# Editing a nanobody against Protein Tlp homolog

The target is Protein Tlp homolog from Eubacteriales.

Target sequence: MDINMKQTKNPDNRVAEEERVKTKINKTMHNAEVANEILEKTNDDLLKKRLIEKNSRRQDAVRKMKEEIDEDKT

Starting nanobody, numbered sequentially along the chain: QVQLQESGGGLEQPGGSLRLSCATSGVTSGINNIGWYRQAPGKQRELVATFTFRVIPKYADFVEGRFTISRDNAKNTVYLQMNGLRPEDTAVYYCHAERWNPSRYSFDDYWGQGTQVTVSS

Predicted starting complex, target first:
Amino acid sequence: MDINMKQTKNPDNRVAEEERVKTKINKTMHNAEVANEILEKTNDDLLKKRLIEKNSRRQDAVRKMKEEIDEDKT
Amino acid sequence: QVQLQESGGGLEQPGGSLRLSCATSGVTSGINNIGWYRQAPGKQRELVATFTFRVIPKYADFVEGRFTISRDNAKNTVYLQMNGLRPEDTAVYYCHAERWNPSRYSFDDYWGQGTQVTVSS
């Protein structure tokens, strides 16, 4: 299902968006943990490099998503 | 739920070396950061080195290549190898873990009790 990019005028979009961000953080953290488990067990250097790069992007994404949640609470 | 136990601190001369250890126990799934902070008397606690997503090392600028963070997964232990020690490295060193709690959608912080490092000329 494509993400709905349109804002609605009437609902509290802030609450709905915060829940989507939290869900995305959960999925991102799960995927990062799966990658960490593979990294700890593999001897494949190319796979290691790709997983490290993916987890670096995941770290950046989580950092940004945390900032969005924190902005709503300041 | 995450328990952290530091060891390895002590007294050293400038230029000396120490290796700090942080043993982890309890619920360790979901740890996204684990590493070391330090606090000198009268100063705020500051980052020294951390593993992000348990595998990507990050260092504070003042480390200048002198410290190395590493881990031993079989022992659930994270290490800080400190070389080229300076008097300004004198501080209590704390192990820190950040764990994502998916039920609360929040990051929980866990701290050890700290280990003293003293570098005197």
């Amino acid at each position: 299902m494509d993400i709905n990019m349109k804002q609605t005028k009437n609902p509290d979009n802030r609450v709905a968006e915060e829940e989507r961000v939290k869900t995305k953080i959960n999925k991102t953290m799960h995927n990062a943990e799966v990658a960490n488990e593979i990294l700890e067990k593999t001897n494949d250097d190319l796979l290691k490099k790709r997983l490290i790069e993916k987890n670096s992007r995941r770290q950046d994404a989580v950092r940004k998503m945390k900032e969005e949640i924190d902005e709503d609470k300041t | 739920q995450v328990q952290l136990q530091e060891s390895g601190g002590g007294l050293e001369q400038p230029g000396g070396s120490l290796r700090l250890s942080c043993a982890t126990s309890g619920v360790t799934s979901g740890i996204n950061n684990i590493g070391w902070y330090r606090q000198a008397p009268g100063k705020q606690r500051e980052l020294v080195a951390t593993f992000t997503f348990r595998v990507i090392p990050k260092y504070a600028d003042f480390v200048e290549g002198r410290f190395t963070i590493s881990r031993d997964n079989a022992k659930n232990t994270v290490y800080l190898q400190m070389n080229g020690l300076r008097p300004e490295d004198t501080a209590v060193y704390y192990c820190h873990a950040e764990r994502w709690n998916p039920s609360r959608y929040s990051f929980d912080d866990y701290w050890g009790q700290g280990t003293q490092v003293t570098v005197s000329s």

All structures and changes in binding described here are computed predictions, unconfirmed by measurement.

## Round 1: W to R at position 100

The binder's W100, in CDR3, rests against target I25 and M29 and hydrogen-bonds to N26. Changing it to R is computed to be unfavorable, so the starting design remains the template, the best design so far and the base for each edit. The variant cannot be placed reliably on the target. A flexible, charged side chain probably suits this nonpolar patch less well than a ring.

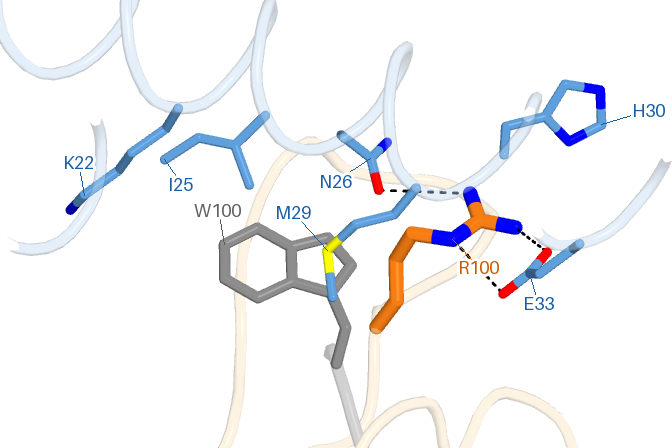
W (gray, old) to R (orange, new) at position 100, with target residues including I25, N26 and M29 in blue. Each close-up shows one of several predicted models, with close polar atoms joined by dashes; the text goes by what most predictions agree on, which may be fewer bonds.

## Round 2: F to H at position 53, R to P at position 54

In CDR2, F53 lies against target M29, A32, N55, R58 and Q59, with a backbone hydrogen bond to N36, while R54 forms salt bridges with target E33 and E40. Replacing them with H and P is computed to be neutral, and the template stays. H53 only grazes target N36, N55 and Q59, and P54 rests on N36. The contacts do not explain why these losses cost so little.

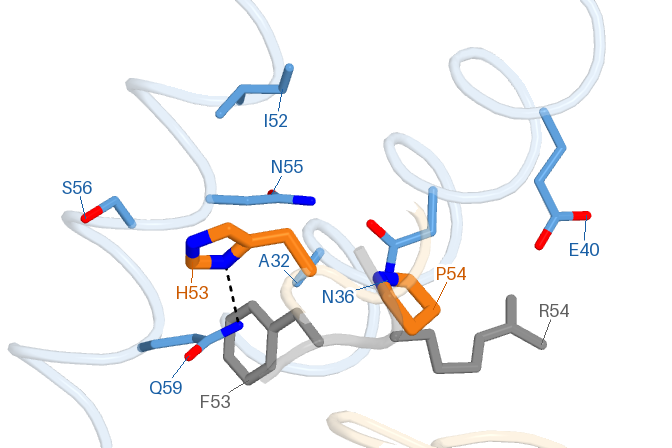
F to H at position 53 and R to P at position 54, near target N36, E40, N55 and Q59.

## Round 3: V to K at position 55

V55 in CDR2 sits against target L39. With K here, the change is computed to be unfavorable, and V is retained. No dependable pose emerges, but a charge is plausibly a poor partner for leucine.

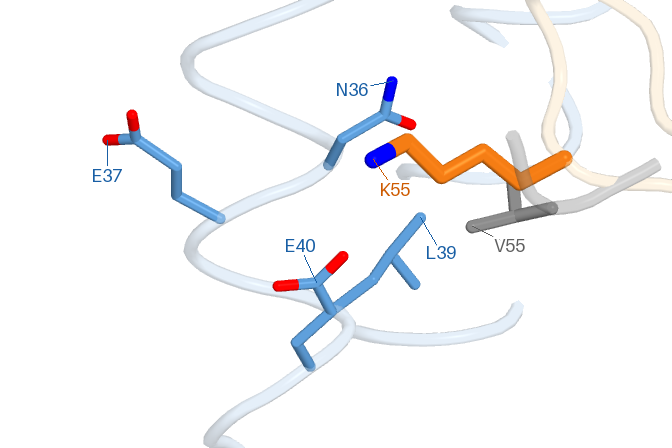
V to K at position 55, overlaid on the earlier pose, with target N36, E37, L39 and E40.

## Round 4: G to A at position 30

G30 in CDR1 brushes target E33. Changing it to A leaves predicted binding about the same, so the template stands. A30 meets E33 just as lightly, which suggests that a methyl group adds little surface.

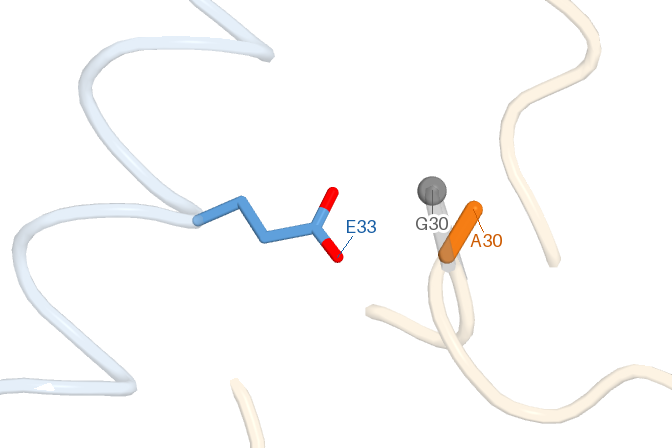
G to A at position 30, beside target E33.

## Round 5: V to N at position 55, W to Y at position 100

N replaces V55, the partner of target L39, and Y replaces W100, which meets target I25, N26 and M29. The pair is computed to be strongly unfavorable and is dropped. There is no trustworthy pose to inspect. A polar amide beside L39 may be costly, as may the tyrosine hydroxyl, but the two effects cannot be separated.

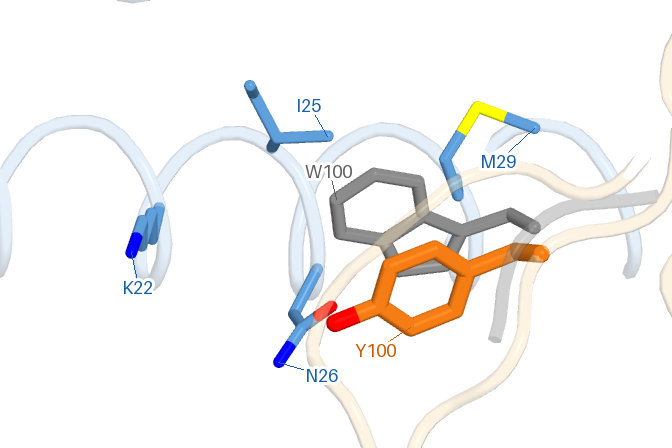
W to Y at position 100, overlaid on the earlier pose, with target K22, I25, N26 and M29.

## Round 6: R to G at position 54, P to T at position 102

R54 pairs with target E33 and E40, and the backbone of P102 in CDR3 hydrogen-bonds to target N26. Switching to G and T is computed to be neutral, and neither is kept. G54 makes no lasting contact, while T102 leans on N26. New hydrogen bonds, from the binder's G30 backbone to target E33 and from binder N73 to target E40, may offset the lost salt bridges.

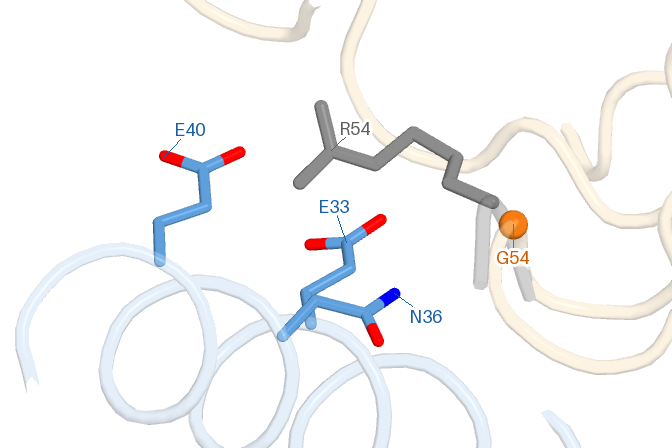
R to G at position 54, with target E33, N36 and E40.

## Round 7: F to N at position 107

F107 in CDR3 contacts target V62 and K66. An N in its place makes no clear computed difference, and the template keeps F. N107 has no stable partner, but binder V55 now reaches target I52, perhaps compensating.

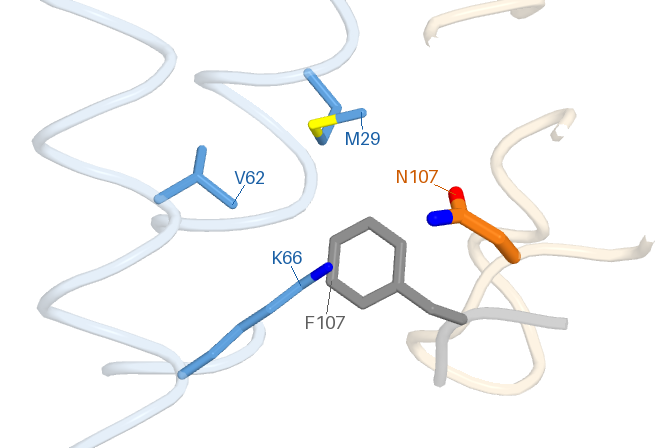
F to N at position 107, with target M29, V62 and K66.

## Round 8: Y to W at position 105, F to L at position 107

Y105 in CDR3 lies along target K22 and N26, and F107 along target V62 and K66. Exchanging them for W and L is computed to be unfavorable, so both edits are discarded. The resulting pose is uncertain. Since position 107 tolerates N, the bulkier W105 is a reasonable suspect, though it is not tested alone.

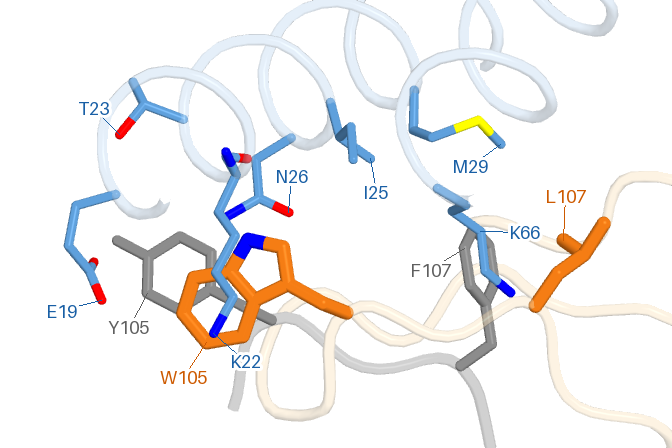
Y to W at position 105 and F to L at position 107, near target K22, N26, M29 and K66.

## Round 9: E to V at position 98

E98 in CDR3 has no persistent contact with the target. The edit to V is computed to be neutral, and E stays. V98 finds no partner either, which probably explains why the charge is dispensable in this template.

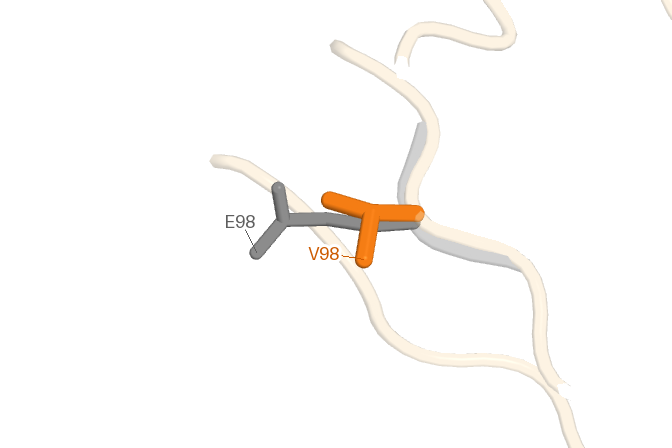
E to V at position 98, with the old binder overlaid on the new pose and no target residue close enough to draw.

## Round 10: I to E at position 31, T to I at position 52

I31 in CDR1 skims target E33, and T52 in CDR2 rests on target Q59. Introducing E and I together is computed to be unfavorable, leaving the template unchanged. The variant has no reliable pose. Repulsion between binder E31 and target E33 is one possible cause, but either edit could contribute.

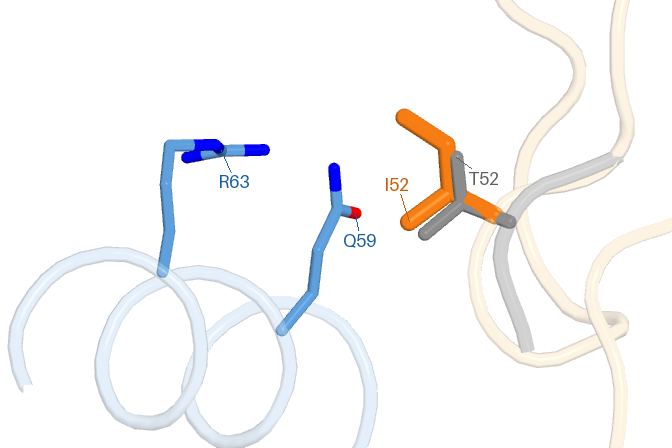
T to I at position 52, overlaid on the earlier pose, with target Q59 and R63.

## Round 11: W to H at position 100

H replaces W100, which covers target I25 and M29 and hydrogen-bonds to N26. The computed effect is neutral, and W remains. H100 keeps that bond and lies against N26 and M29. Binder F107 picks up target I25, while binder V55 loses target L39. A smaller ring apparently does much of the job that R cannot.

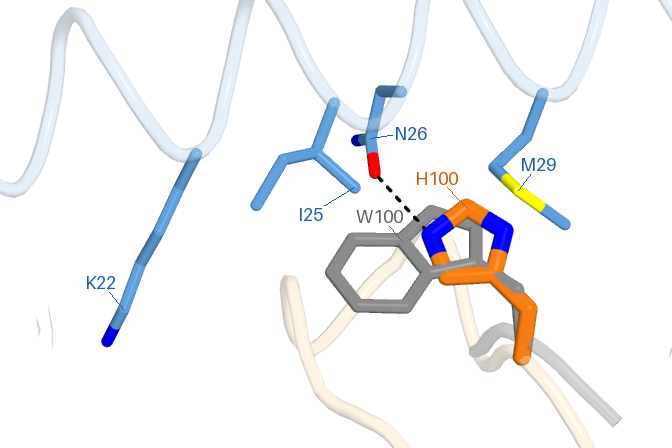
W to H at position 100, with target K22, I25, N26 and M29.

## Round 12: I to Y at position 31

I31, in glancing contact with target E33, becomes Y. Predicted binding hardly moves, and the edit is not carried forward. Y31 makes no sustained contact, so its ring seems to go unused.

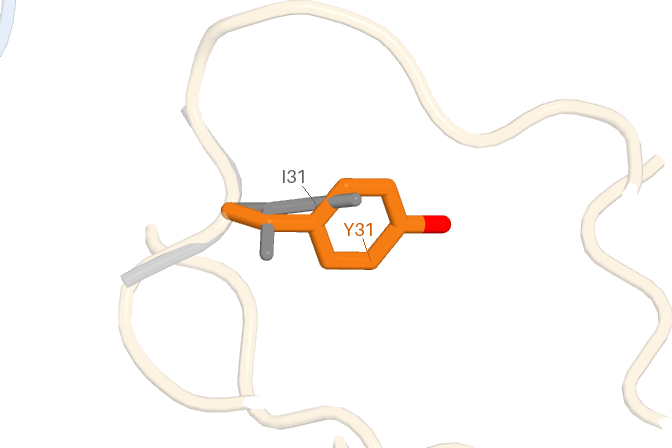
I to Y at position 31, with no target residue close enough to draw.

## Round 13: I to Y at position 56

I56 in CDR2 touches target I52 and N55. The edit to Y is computed to be favorable, and this variant becomes the template. Y56 contacts only target I52, but binder R54 now presses against target E40, and binder F107 against target Q59. The benefit may therefore come from a shift in how the nanobody sits.

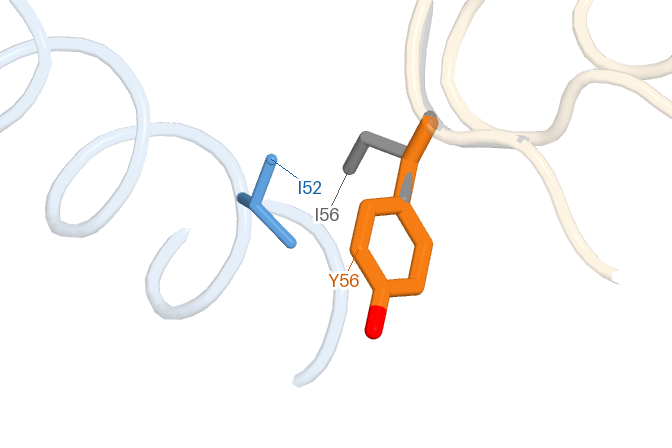
I to Y at position 56 beside target I52, with the old binder overlaid on the new pose.

## Round 14: F to W at position 53

In the new template, F53 lies against target I52, N55, S56 and Q59. Enlarging it to W is computed to be strongly favorable, and W53 joins Y56 in the template. It keeps those neighbors and adds a hydrogen bond to S56. Binder E98 now hydrogen-bonds to target Q59 and forms a salt bridge with R63, while binder F107 gains target V62. Tryptophan offers a broader face and an NH donor, which probably suit this partly polar stretch of helix.

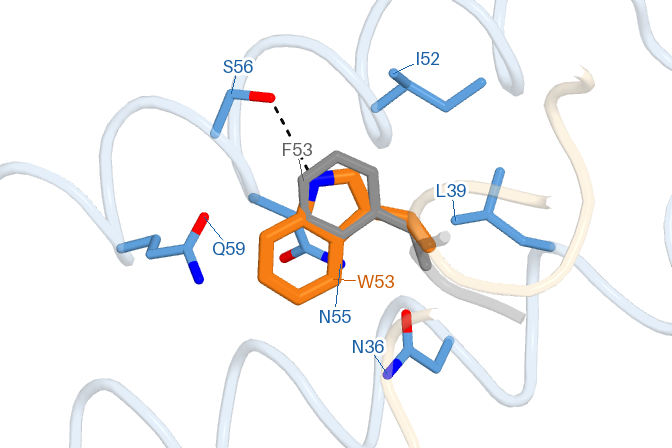
F to W at position 53, near target I52, N55, S56 and Q59.

## Round 15: W to F at position 100

W100 now spans target I25, M29 and V62. Trimming it to F is computed to be neutral, so the template holds. F100 still covers I25 and M29, and the binder's P102 backbone regains its hydrogen bond to target N26. As with H, a smaller ring appears sufficient.

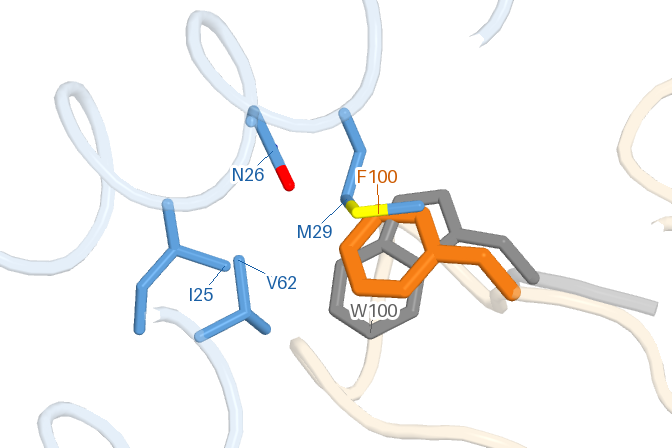
W to F at position 100, with target I25, N26, M29 and V62.

## Round 16: W to L at position 53

L replaces W53, which contacts target I52, N55, S56 and Q59 and hydrogen-bonds to S56. This is computed to be strongly unfavorable, and W stays. L53 meets target A32, N55 and Q59, with a backbone bond to N36, but leaves I52 and S56. Although binder W100 gains a bond to target N26, binder N32 loses its bond to target N36, and R54 and V55 no longer press on target E40. The smaller side chain seems unable to hold CDR2 in the same arrangement.

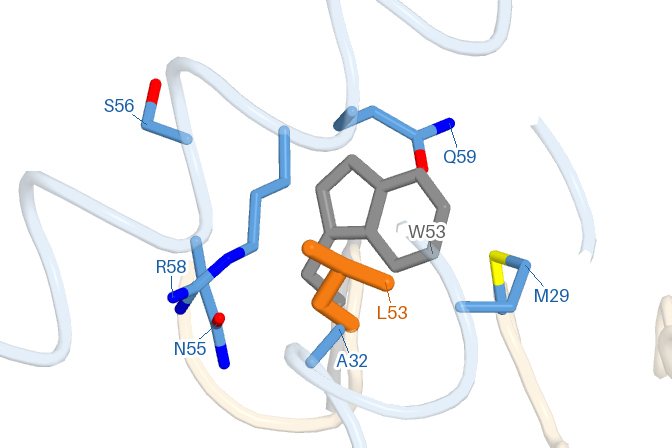
W to L at position 53, with the old binder overlaid on the new pose, near target A32, N55, S56 and Q59.

## Round 17: G to F at position 30, T to I at position 52

G30 only grazes target E33, and T52 now has no stable contact. Changing them to F and I is computed to be favorable, and both enter the template. F30 lies against E33 and hydrogen-bonds to it through the backbone, while binder Y105 gains a backbone bond to target K66. The binder's I52 stays without a steady partner. The contacts point toward F30, perhaps because its ring supplies surface that A lacks, but neither edit is isolated.

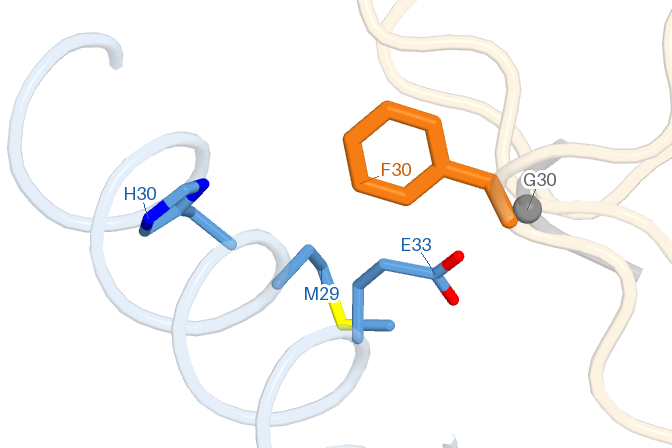
G to F at position 30, with target M29, H30 and E33.

## The final design

The best design combines G to F at position 30, T to I at position 52, F to W at position 53 and I to Y at position 56. Together, these edits are computed to be strongly favorable relative to the start, and the interface is modelled with confidence.

Final sequence: QVQLQESGGGLEQPGGSLRLSCATSGVTSFINNIGWYRQAPGKQRELVATFIWRVYPKYADFVEGRFTISRDNAKNTVYLQMNGLRPEDTAVYYCHAERWNPSRYSFDDYWGQGTQVTVSS

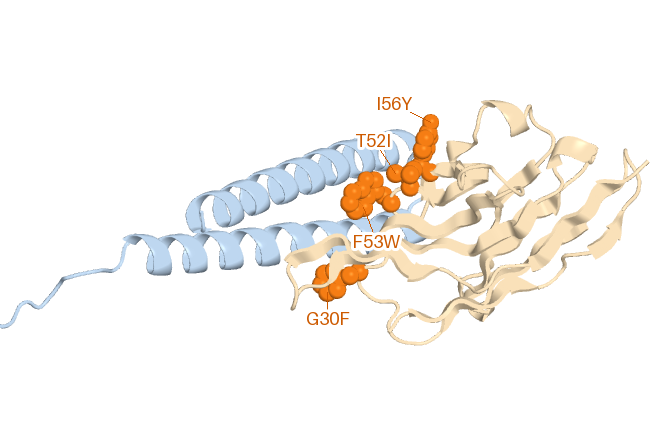
The whole final complex, with the target pale blue, the binder pale orange and side chains that differ from the start as orange spheres.

## What this target wants from a binder

The predictions favor aromatic side chains laid against the target's helices. The clearest preference is W at binder position 53, which covers target I52, N55 and Q59 and hydrogen-bonds to S56. Y at position 56 helps too, as does F at position 30 when paired with I at position 52.

Position 55 appears to want a nonpolar partner for target L39. Position 100 accepts W, H or F near target M29, and Y105 lines target K22 and N26. Binder R54 and E98 supply salt bridges, and F107 adds nonpolar contact, although each can be replaced in the starting design at little predicted cost.

The predictions argue against L at position 53 and a positive charge at position 55 or 100. They also disfavor the binder combinations N55 with Y100, W105 with L107, and E31 with I52, without showing which member of each pair is responsible.